# Design review: a minibinder for a Bacillus sporulation protein

The target was a sporulation protein from Bacillus sp. HMF5848.

Target sequence: MMLWNYMSFSKIGTARVDLILPKDTYSPGDIIKGYYFIVGGARKQQVNRIESDFILFNQTEGTKKVIDFTTILTSKMITSAEENTFPFAFKIPFDIPFSSNDVSYYFHTRIAFHKGIESKDQDSIIIV

Starting binder: MVEVKIDDEGNYYADIEIPETGKILRFYLIKKEDGDEVLQVVPPGKDVTIKQLEKAGKKALKEIEKVKKEEEQ

A model of the two together, with the target as the first chain:
Amino acid sequence: MMLWNYMSFSKIGTARVDLILPKDTYSPGDIIKGYYFIVGGARKQQVNRIESDFILFNQTEGTKKVIDFTTILTSKMITSAEENTFPFAFKIPFDIPFSSNDVSYYFHTRIAFHKGIESKDQDSIIIV
Amino acid sequence: MVEVKIDDEGNYYADIEIPETGKILRFYLIKKEDGDEVLQVVPPGKDVTIKQLEKAGKKALKEIEKVKKEEEQ
């Protein structure tokens, strides 16, 4: 058996995910409401999870820290090339630093299918 | 007993305790425009595994569906 099933890293025919946010600037304590936009890959696949990690990147130290995350649990079957949306909501913690030259924030999004994880996306935001 | 509530937007939710950590996760049942339903989880922090999350989600969905059926009588 070929390993092509296992080679899912953004290959031709891989499902895609975008996190769509209404704006790029928020404050601590805000609730972000947006959606995930998904386009099915070459094969029909069952989506089990859509996860976004909220990450602080310290540019001076070159370090990353997952502040928190959010998850959609589903069993939706996405057919080939099918376009679908899923809800996104995230509450920004109160006790985080503002964005600066040293501190930046982004969401890192993944789709977990029944048989594996594929498709990644990153979305930067500014905390003021 | 898991208590099922409804938020200001009309979404059912349930708080589920993770036995291994004692952490409580909130699961919202969100109805999409196409009629499908998904669970949305309030961010649980870094000490909850994906397996624990999925198990808690199944429990939340079961309890929410039970309450929904009782209210439809």
């Amino acid at each position: 058996m070929m390993l092509w099933n296992y080679m899912s890293f953004s290959k031709i025919g891989t499902a895609r995910v975008d996190l769509i946010l209404p704006k790029d600037t928020y404050s601590p304590g805000d609730i972000i409401k947006g959606y995930y936009f998904i386009v099915g890959g070459a094969r029909k696949q069952q989506v089990n999870r859509i996860e976004s990690d909220f990450i602080l990147f310290n540019q001076t130290e070159g370090t990353k820290k997952v502040i928190d995350f959010t998850t959609i649990l589903t069993s939706k079957m996405i057919t080939s090339a099918e376009e679908n949306t899923f809800p996104f909501a995230f509450k920004i913690p109160f006790d985080i630093p503002f964005s600066s030259n040293d501190v930046s924030y982004y969401f890192h999004t993944r789709i977990a299918f029944h048989k594996g994880i594929e498709s990644k996306d990153q979305d930067s935001i500014i905390i003021v | 007993m898991v208590e099922v509530k409804i938020d200001d937007e009309g979404n059912y939710y349930a708080d589920i305790e993770i036995p291994e950590t004692g952490k409580i996760l909130r699961f919202y049942l969100i109805k999409k425009e196409d009629g499908d339903e998904v669970l949305q989880v309030v961010p649980p922090g870094k000490d909850v595994t994906i397996k624990q999350l999925e198990k808690a989600g199944k429990k939340a969905l079961k309890e929410i569906e039970k309450v929904k059926k009782e209210e439809e009588q």

All structures and binding effects described here were calculated, with no experimental measurement.

## Round 1: Val41Thr + Pro43Met

Val41Thr + Pro43Met gave a better predicted binder and became the baseline. On the binder's fourth strand, Thr41 kept valine's backbone hydrogen bonds to target Thr70 and Thr71. In the following loop, Met43 traded proline's contacts with target Asp68 and Phe90 for packing and a backbone hydrogen bond with Phe69. Proline has no backbone NH, so replacing it may have extended the pairing between strands, although neither change was tested alone.

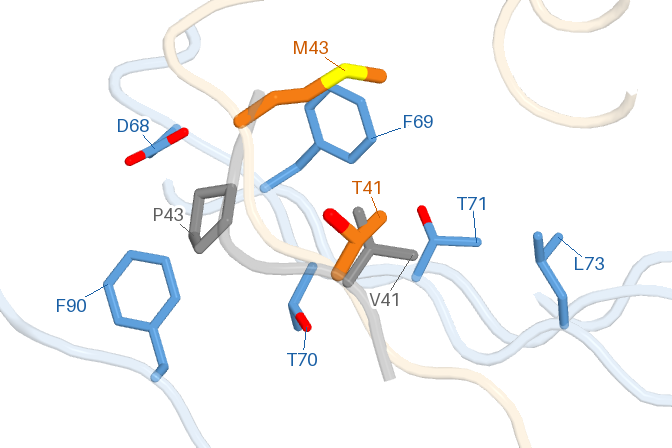
Val41Thr + Pro43Met, with old side chains in gray, new ones in orange, and target residues including Phe69 and Thr71 in blue. Here and below, any dashes link polar atoms that lie close in one sampled model; a bond that most other predictions lack is treated as absent in the text.

## Round 2: Val38Leu + Thr41His

The modelled interaction got weaker with Val38Leu + Thr41His, and the pair was dropped. On the fourth strand, Leu38 still touched target Ile72 and Pro87 but lost Phe86. His41 kept the backbone bonds and added packing against target Phe69 and Thr71. Losing two strand-favoring, beta-branched residues may have outweighed that gain.

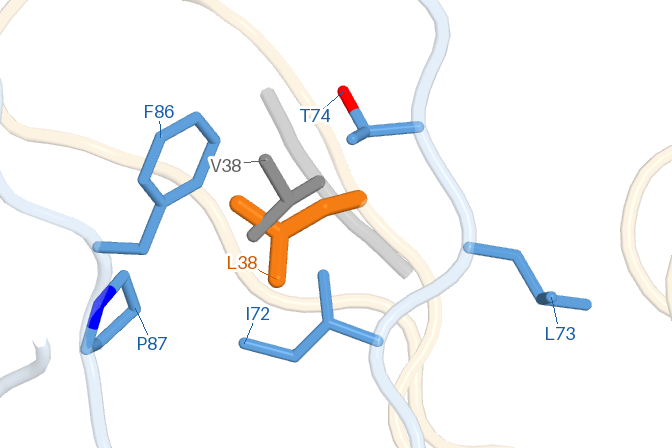
Val38Leu beside target Ile72, Phe86 and Pro87.

## Round 3: Gln40Met + Met43Asn

Gln40Met + Met43Asn made a far better predicted binder and was carried forward. Gln40 had touched target Ile72 and hydrogen-bonded to the Pro87 backbone, whereas Met40 lay across Ile72, Pro87, Phe88 and Ala89, a nonpolar patch suited to methionine. Asn43 retained the backbone bond to target Phe69, packed against Asp68, Phe90 and Lys91, and hydrogen-bonded to the Lys91 backbone. Either change, or both, could explain the gain.

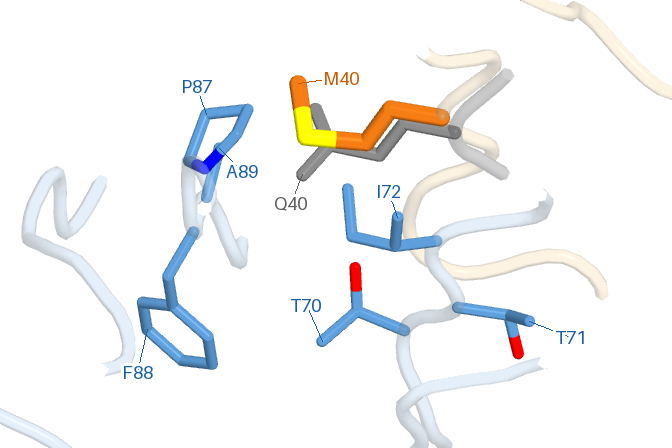
Gln40Met beside target Ile72, Pro87, Phe88 and Ala89.

## Round 4: Leu39Asp + Glu54Ile

Leu39Asp + Glu54Ile was expected to reduce affinity sharply and was discarded. In the baseline, Leu39 on the fourth strand met target Leu73 through both backbone and side chain, while Glu54 on the helix formed a salt bridge with target Arg49. The variant could not be placed reliably on the target. Putting a charge beside a leucine while removing an ion pair was a plausible cause.

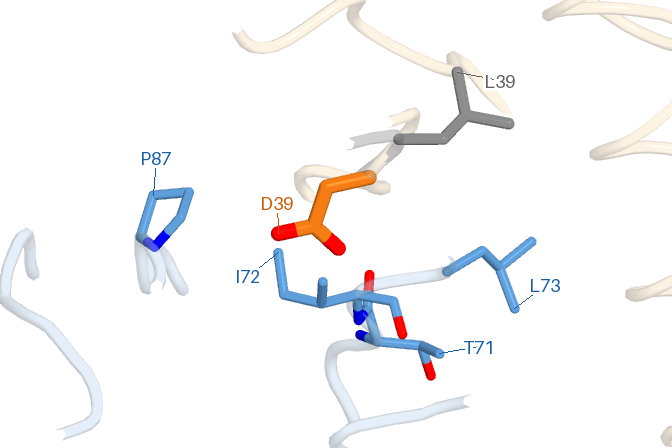
Leu39Asp, overlaid on the earlier design's pose, near target Ile72 and Leu73.

## Round 5: Asn43His + Val48Ile

With Asn43His + Val48Ile the modelled interaction got much weaker, so the baseline stood. His43 held on to target Phe69 but lost Asp68, Phe90 and Lys91, suggesting that the ring fitted poorly where asparagine had sat. Binder loop residue Val48 had only grazed target Phe69, and Ile48 made no consistent contact.

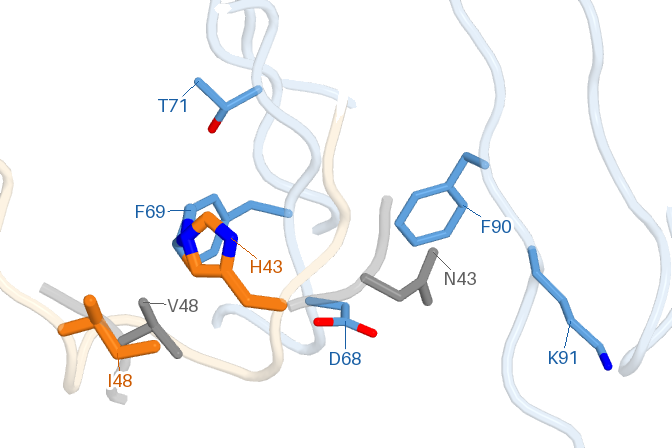
Asn43His + Val48Ile with target Asp68, Phe69, Phe90 and Lys91.

## Round 6: Asp34Glu + Val48Pro

Asp34Glu + Val48Pro produced a far poorer predicted binder and was not kept. Neither loop position had more than a glancing target contact before or after, so direct contacts explained little. Elsewhere, binder Asn43 stopped packing against target Lys91, and binder Leu53 lost target Phe69 and Leu73, perhaps because proline reshaped the loop between them.

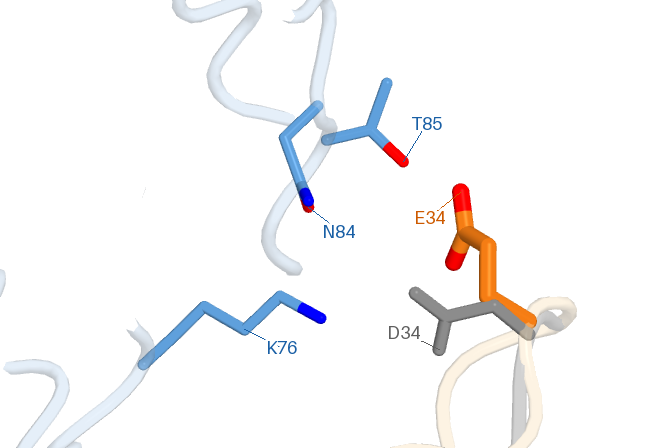
Asp34Glu near target Lys76, Asn84 and Thr85.

## Round 7: Asn43Asp + Leu53Val

A large loss of affinity was expected from Asn43Asp + Leu53Val, leaving the baseline in place. Asp43 kept the backbone bond to target Phe69 but lost Phe90 and Lys91, and its negative charge sat near target Asp68, where repulsion was likely. On the helix, Leu53 had reached target Phe69, Thr71 and Leu73; the shorter valine reached only Phe69.

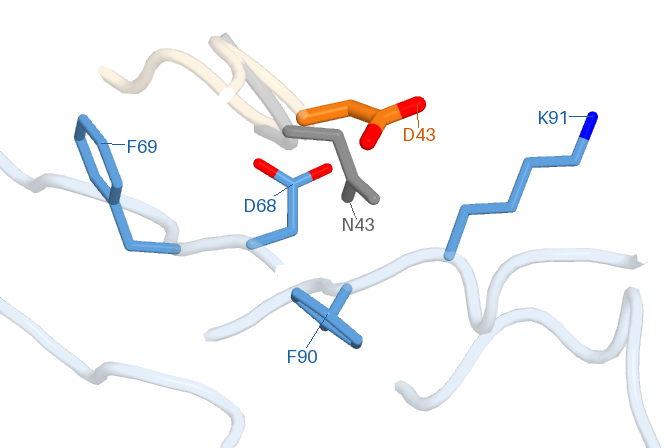
Asn43Asp beside target Asp68, Phe69, Phe90 and Lys91.

## Round 8: Val42Leu + Lys46Phe

Val42Leu + Lys46Phe was a poorer predicted binder and was set aside. On the fourth strand, Leu42 rested against target Ala89 and Phe90 as valine had, and binder loop position 46 stayed peripheral. Binder Val38 lost target Thr74, but the contacts offered no clear explanation.

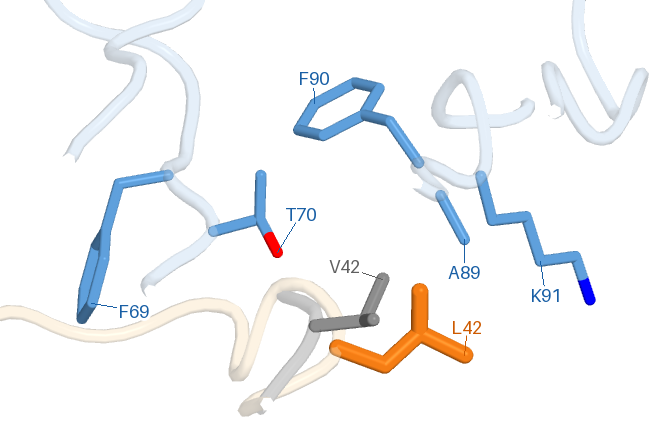
Val42Leu beside target Ala89 and Phe90.

## Round 9: Asn43Met + Pro44Tyr

Asn43Met + Pro44Tyr greatly weakened the modelled interaction and was dropped. Met43 retained only the backbone bond to target Phe69. Next along the loop, Tyr44 exchanged proline's packing against target Phe69 for packing and a backbone hydrogen bond with Asp68, which apparently did not compensate for losing asparagine's hold on Phe90 and Lys91.

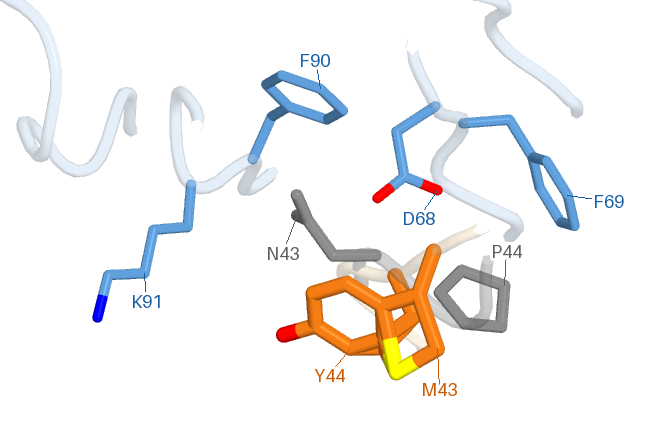
Asn43Met + Pro44Tyr with target Asp68, Phe69, Phe90 and Lys91.

## Round 10: Lys46Phe + Leu53Phe

Lys46Phe + Leu53Phe gave a much poorer predicted binder, and the baseline remained. Binder Phe46 only brushed target Phe69, while binder Phe53 kept leucine's contacts with target Thr71 and Leu73 but lost Phe69. Neither ring gained new partners, though these modest shifts did not explain so large a decline.

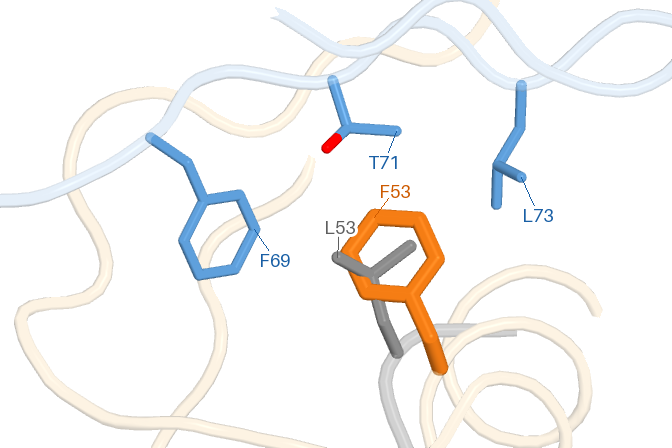
Leu53Phe near target Phe69, Thr71 and Leu73.

## Round 11: Ile30Met + Pro44Ser

Ile30Met + Pro44Ser was expected to reduce affinity greatly and was not adopted. On the third strand, Met30 touched target Pro87 as isoleucine had. Ser44 replaced packing against target Phe69 with a backbone hydrogen bond, and binder Asn43 lost target Phe90. Proline's rigidity may have helped position this loop.

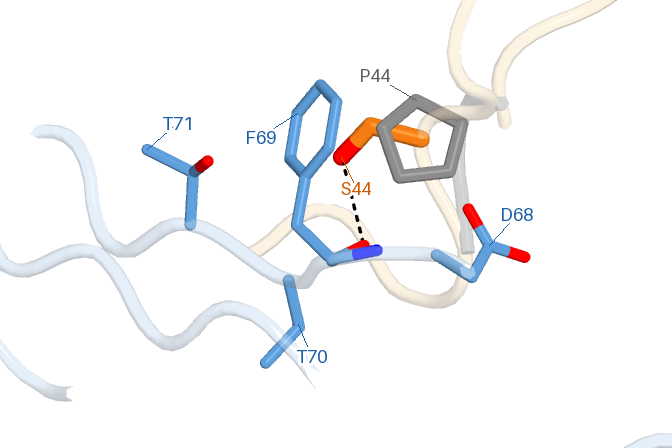
Pro44Ser beside target Asp68 and Phe69.

## Round 12: Glu9Arg + Val38Thr

The modelled interaction got far weaker with Glu9Arg + Val38Thr, so neither change was kept. Binder loop residue Glu9 had formed a salt bridge with target Lys33, and arginine put a like charge there instead. Thr38 hydrogen-bonded to the target Leu73 backbone and kept Pro87, but lost Ile72, Thr74 and Phe86. Both repulsion and reduced nonpolar packing could have contributed.

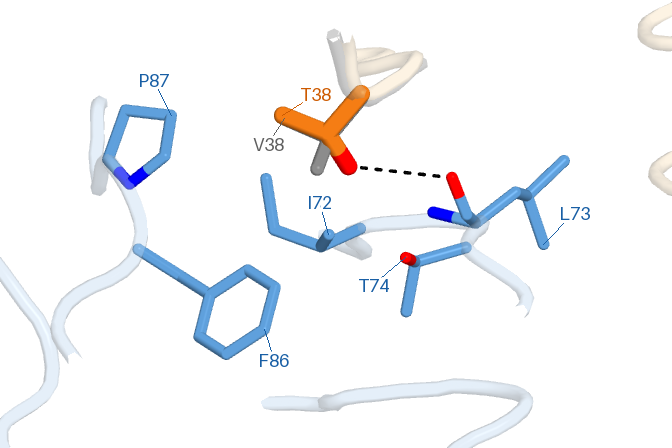
Val38Thr among target Ile72, Leu73, Thr74, Phe86 and Pro87.

## Round 13: Asp36Glu + Thr41Asn

Asp36Glu + Thr41Asn was expected to enhance affinity and became the baseline. On the fourth strand, Glu36 preserved the packing and salt bridge with target Lys76, and Asn41 preserved the backbone bonds to target Thr70 and Thr71. Binder Ile50 gained contact with target Glu51, while binder Leu53 lost target Phe69 and Leu73. The longer acid may have reached the lysine more comfortably, but the contacts left the cause unresolved.

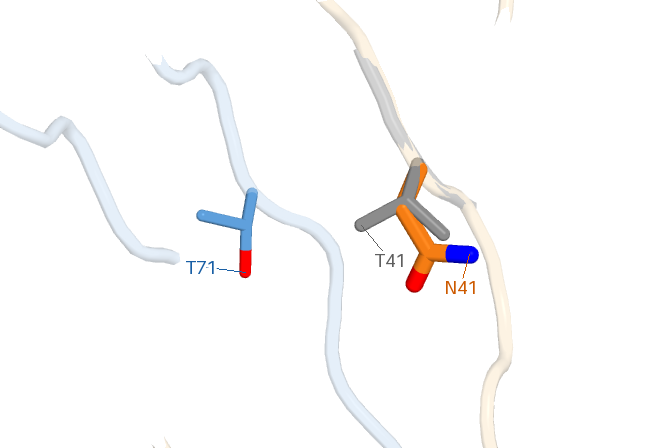
Thr41Asn beside target Thr71.

## Round 14: Asn43Tyr + Glu54His

Asn43Tyr + Glu54His made a far poorer predicted binder and was discarded. Tyr43 only skimmed target Asp68 and Phe69, giving up asparagine's hydrogen bonds to both and to Lys91; the ring was probably too bulky. His54 replaced the salt bridge to target Arg49 with a hydrogen bond.

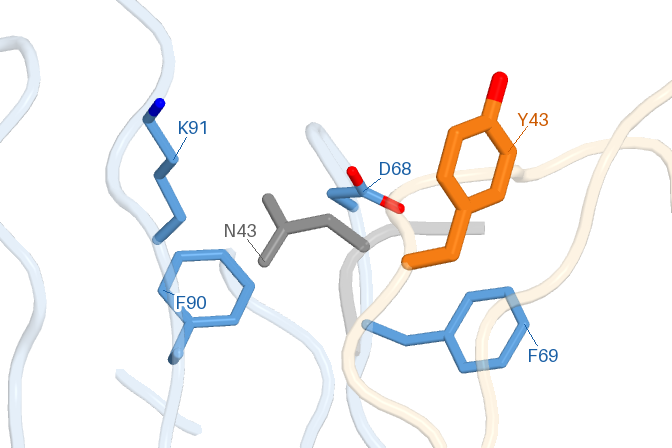
Asn43Tyr near target Asp68, Phe69, Phe90 and Lys91.

## Round 15: Ile50Lys + Glu54Leu

Ile50Lys + Glu54Leu left predicted affinity essentially unchanged, and the baseline was retained. On the helix, Lys50 swapped packing against target Arg49 and Glu51 for a salt bridge with Glu51, while approaching the target's positive Arg110. Leu54 gave up the salt bridge to target Arg49 but packed against it and Leu73. Gains and losses appeared to cancel.

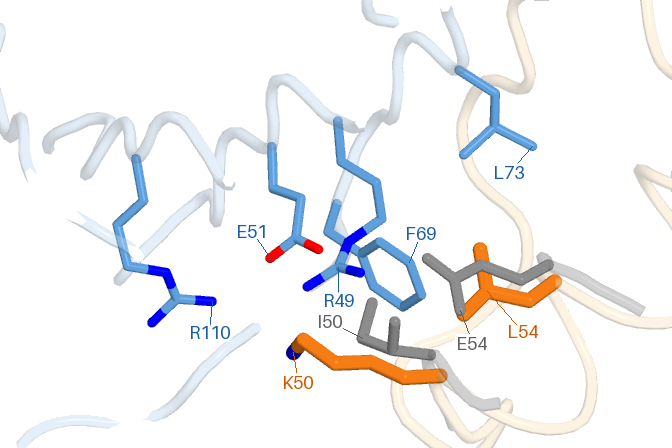
Ile50Lys + Glu54Leu with target Arg49, Glu51, Leu73 and Arg110.

## Round 16: Glu36Gly + Leu53Glu

Glu36Gly + Leu53Glu made the modelled interaction much weaker and was dropped. Lacking a side chain, Gly36 lost target Lys76. Glu53 kept contact with target Thr71, adding a hydrogen bond to it and a salt bridge to Arg49, but binder Glu54 lost its own bridge to that arginine. The new ion pair thus seemed merely to replace an old one.

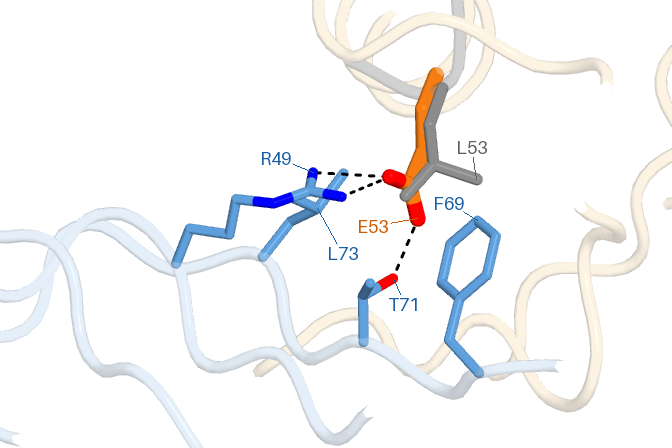
Leu53Glu near target Arg49 and Thr71.

## The final design

The round 13 design was the best overall, a far better predicted binder than the start, with a confidently modelled interface. It carried Asp36Glu + Gln40Met + Val41Asn + Pro43Asn.

Final binder: MVEVKIDDEGNYYADIEIPETGKILRFYLIKKEDGEEVLMNVNPGKDVTIKQLEKAGKKALKEIEKVKKEEEQ

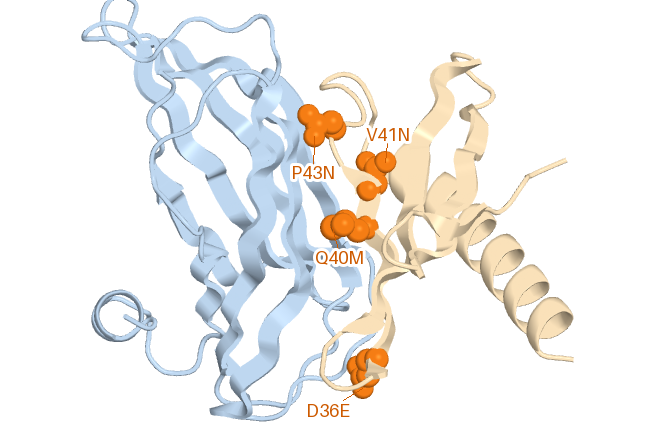
The final complex, with the target pale blue, the binder pale orange, and side chains that differ from the start as orange spheres.

## What the target wants from a binder

The predictions favored a binder strand paired with target Phe69 to Leu73 through the backbone at binder positions 39, 41 and 43. Nonpolar Val38, Met40 and Val42 covered the target surface around Ile72, Phe86, Pro87, Ala89 and Phe90. Binder position 43 appeared to need a compact, neutral hydrogen-bonding side chain: every variant replacing Asn43 fared far worse, though each carried a second change. Acidic Glu9 and Glu36 complemented target Lys33 and Lys76, whereas the salt bridge from binder Glu54 could be traded away alongside Ile50Lys.

Because all changes came in pairs, individual warnings remained inferences. The predictions disfavored variants with like charges facing target Lys33 or Asp68, polar replacements for binder Val38 or Leu39, loss of binder Pro44 or Leu53, or aromatic rings at binder positions 43 and 46.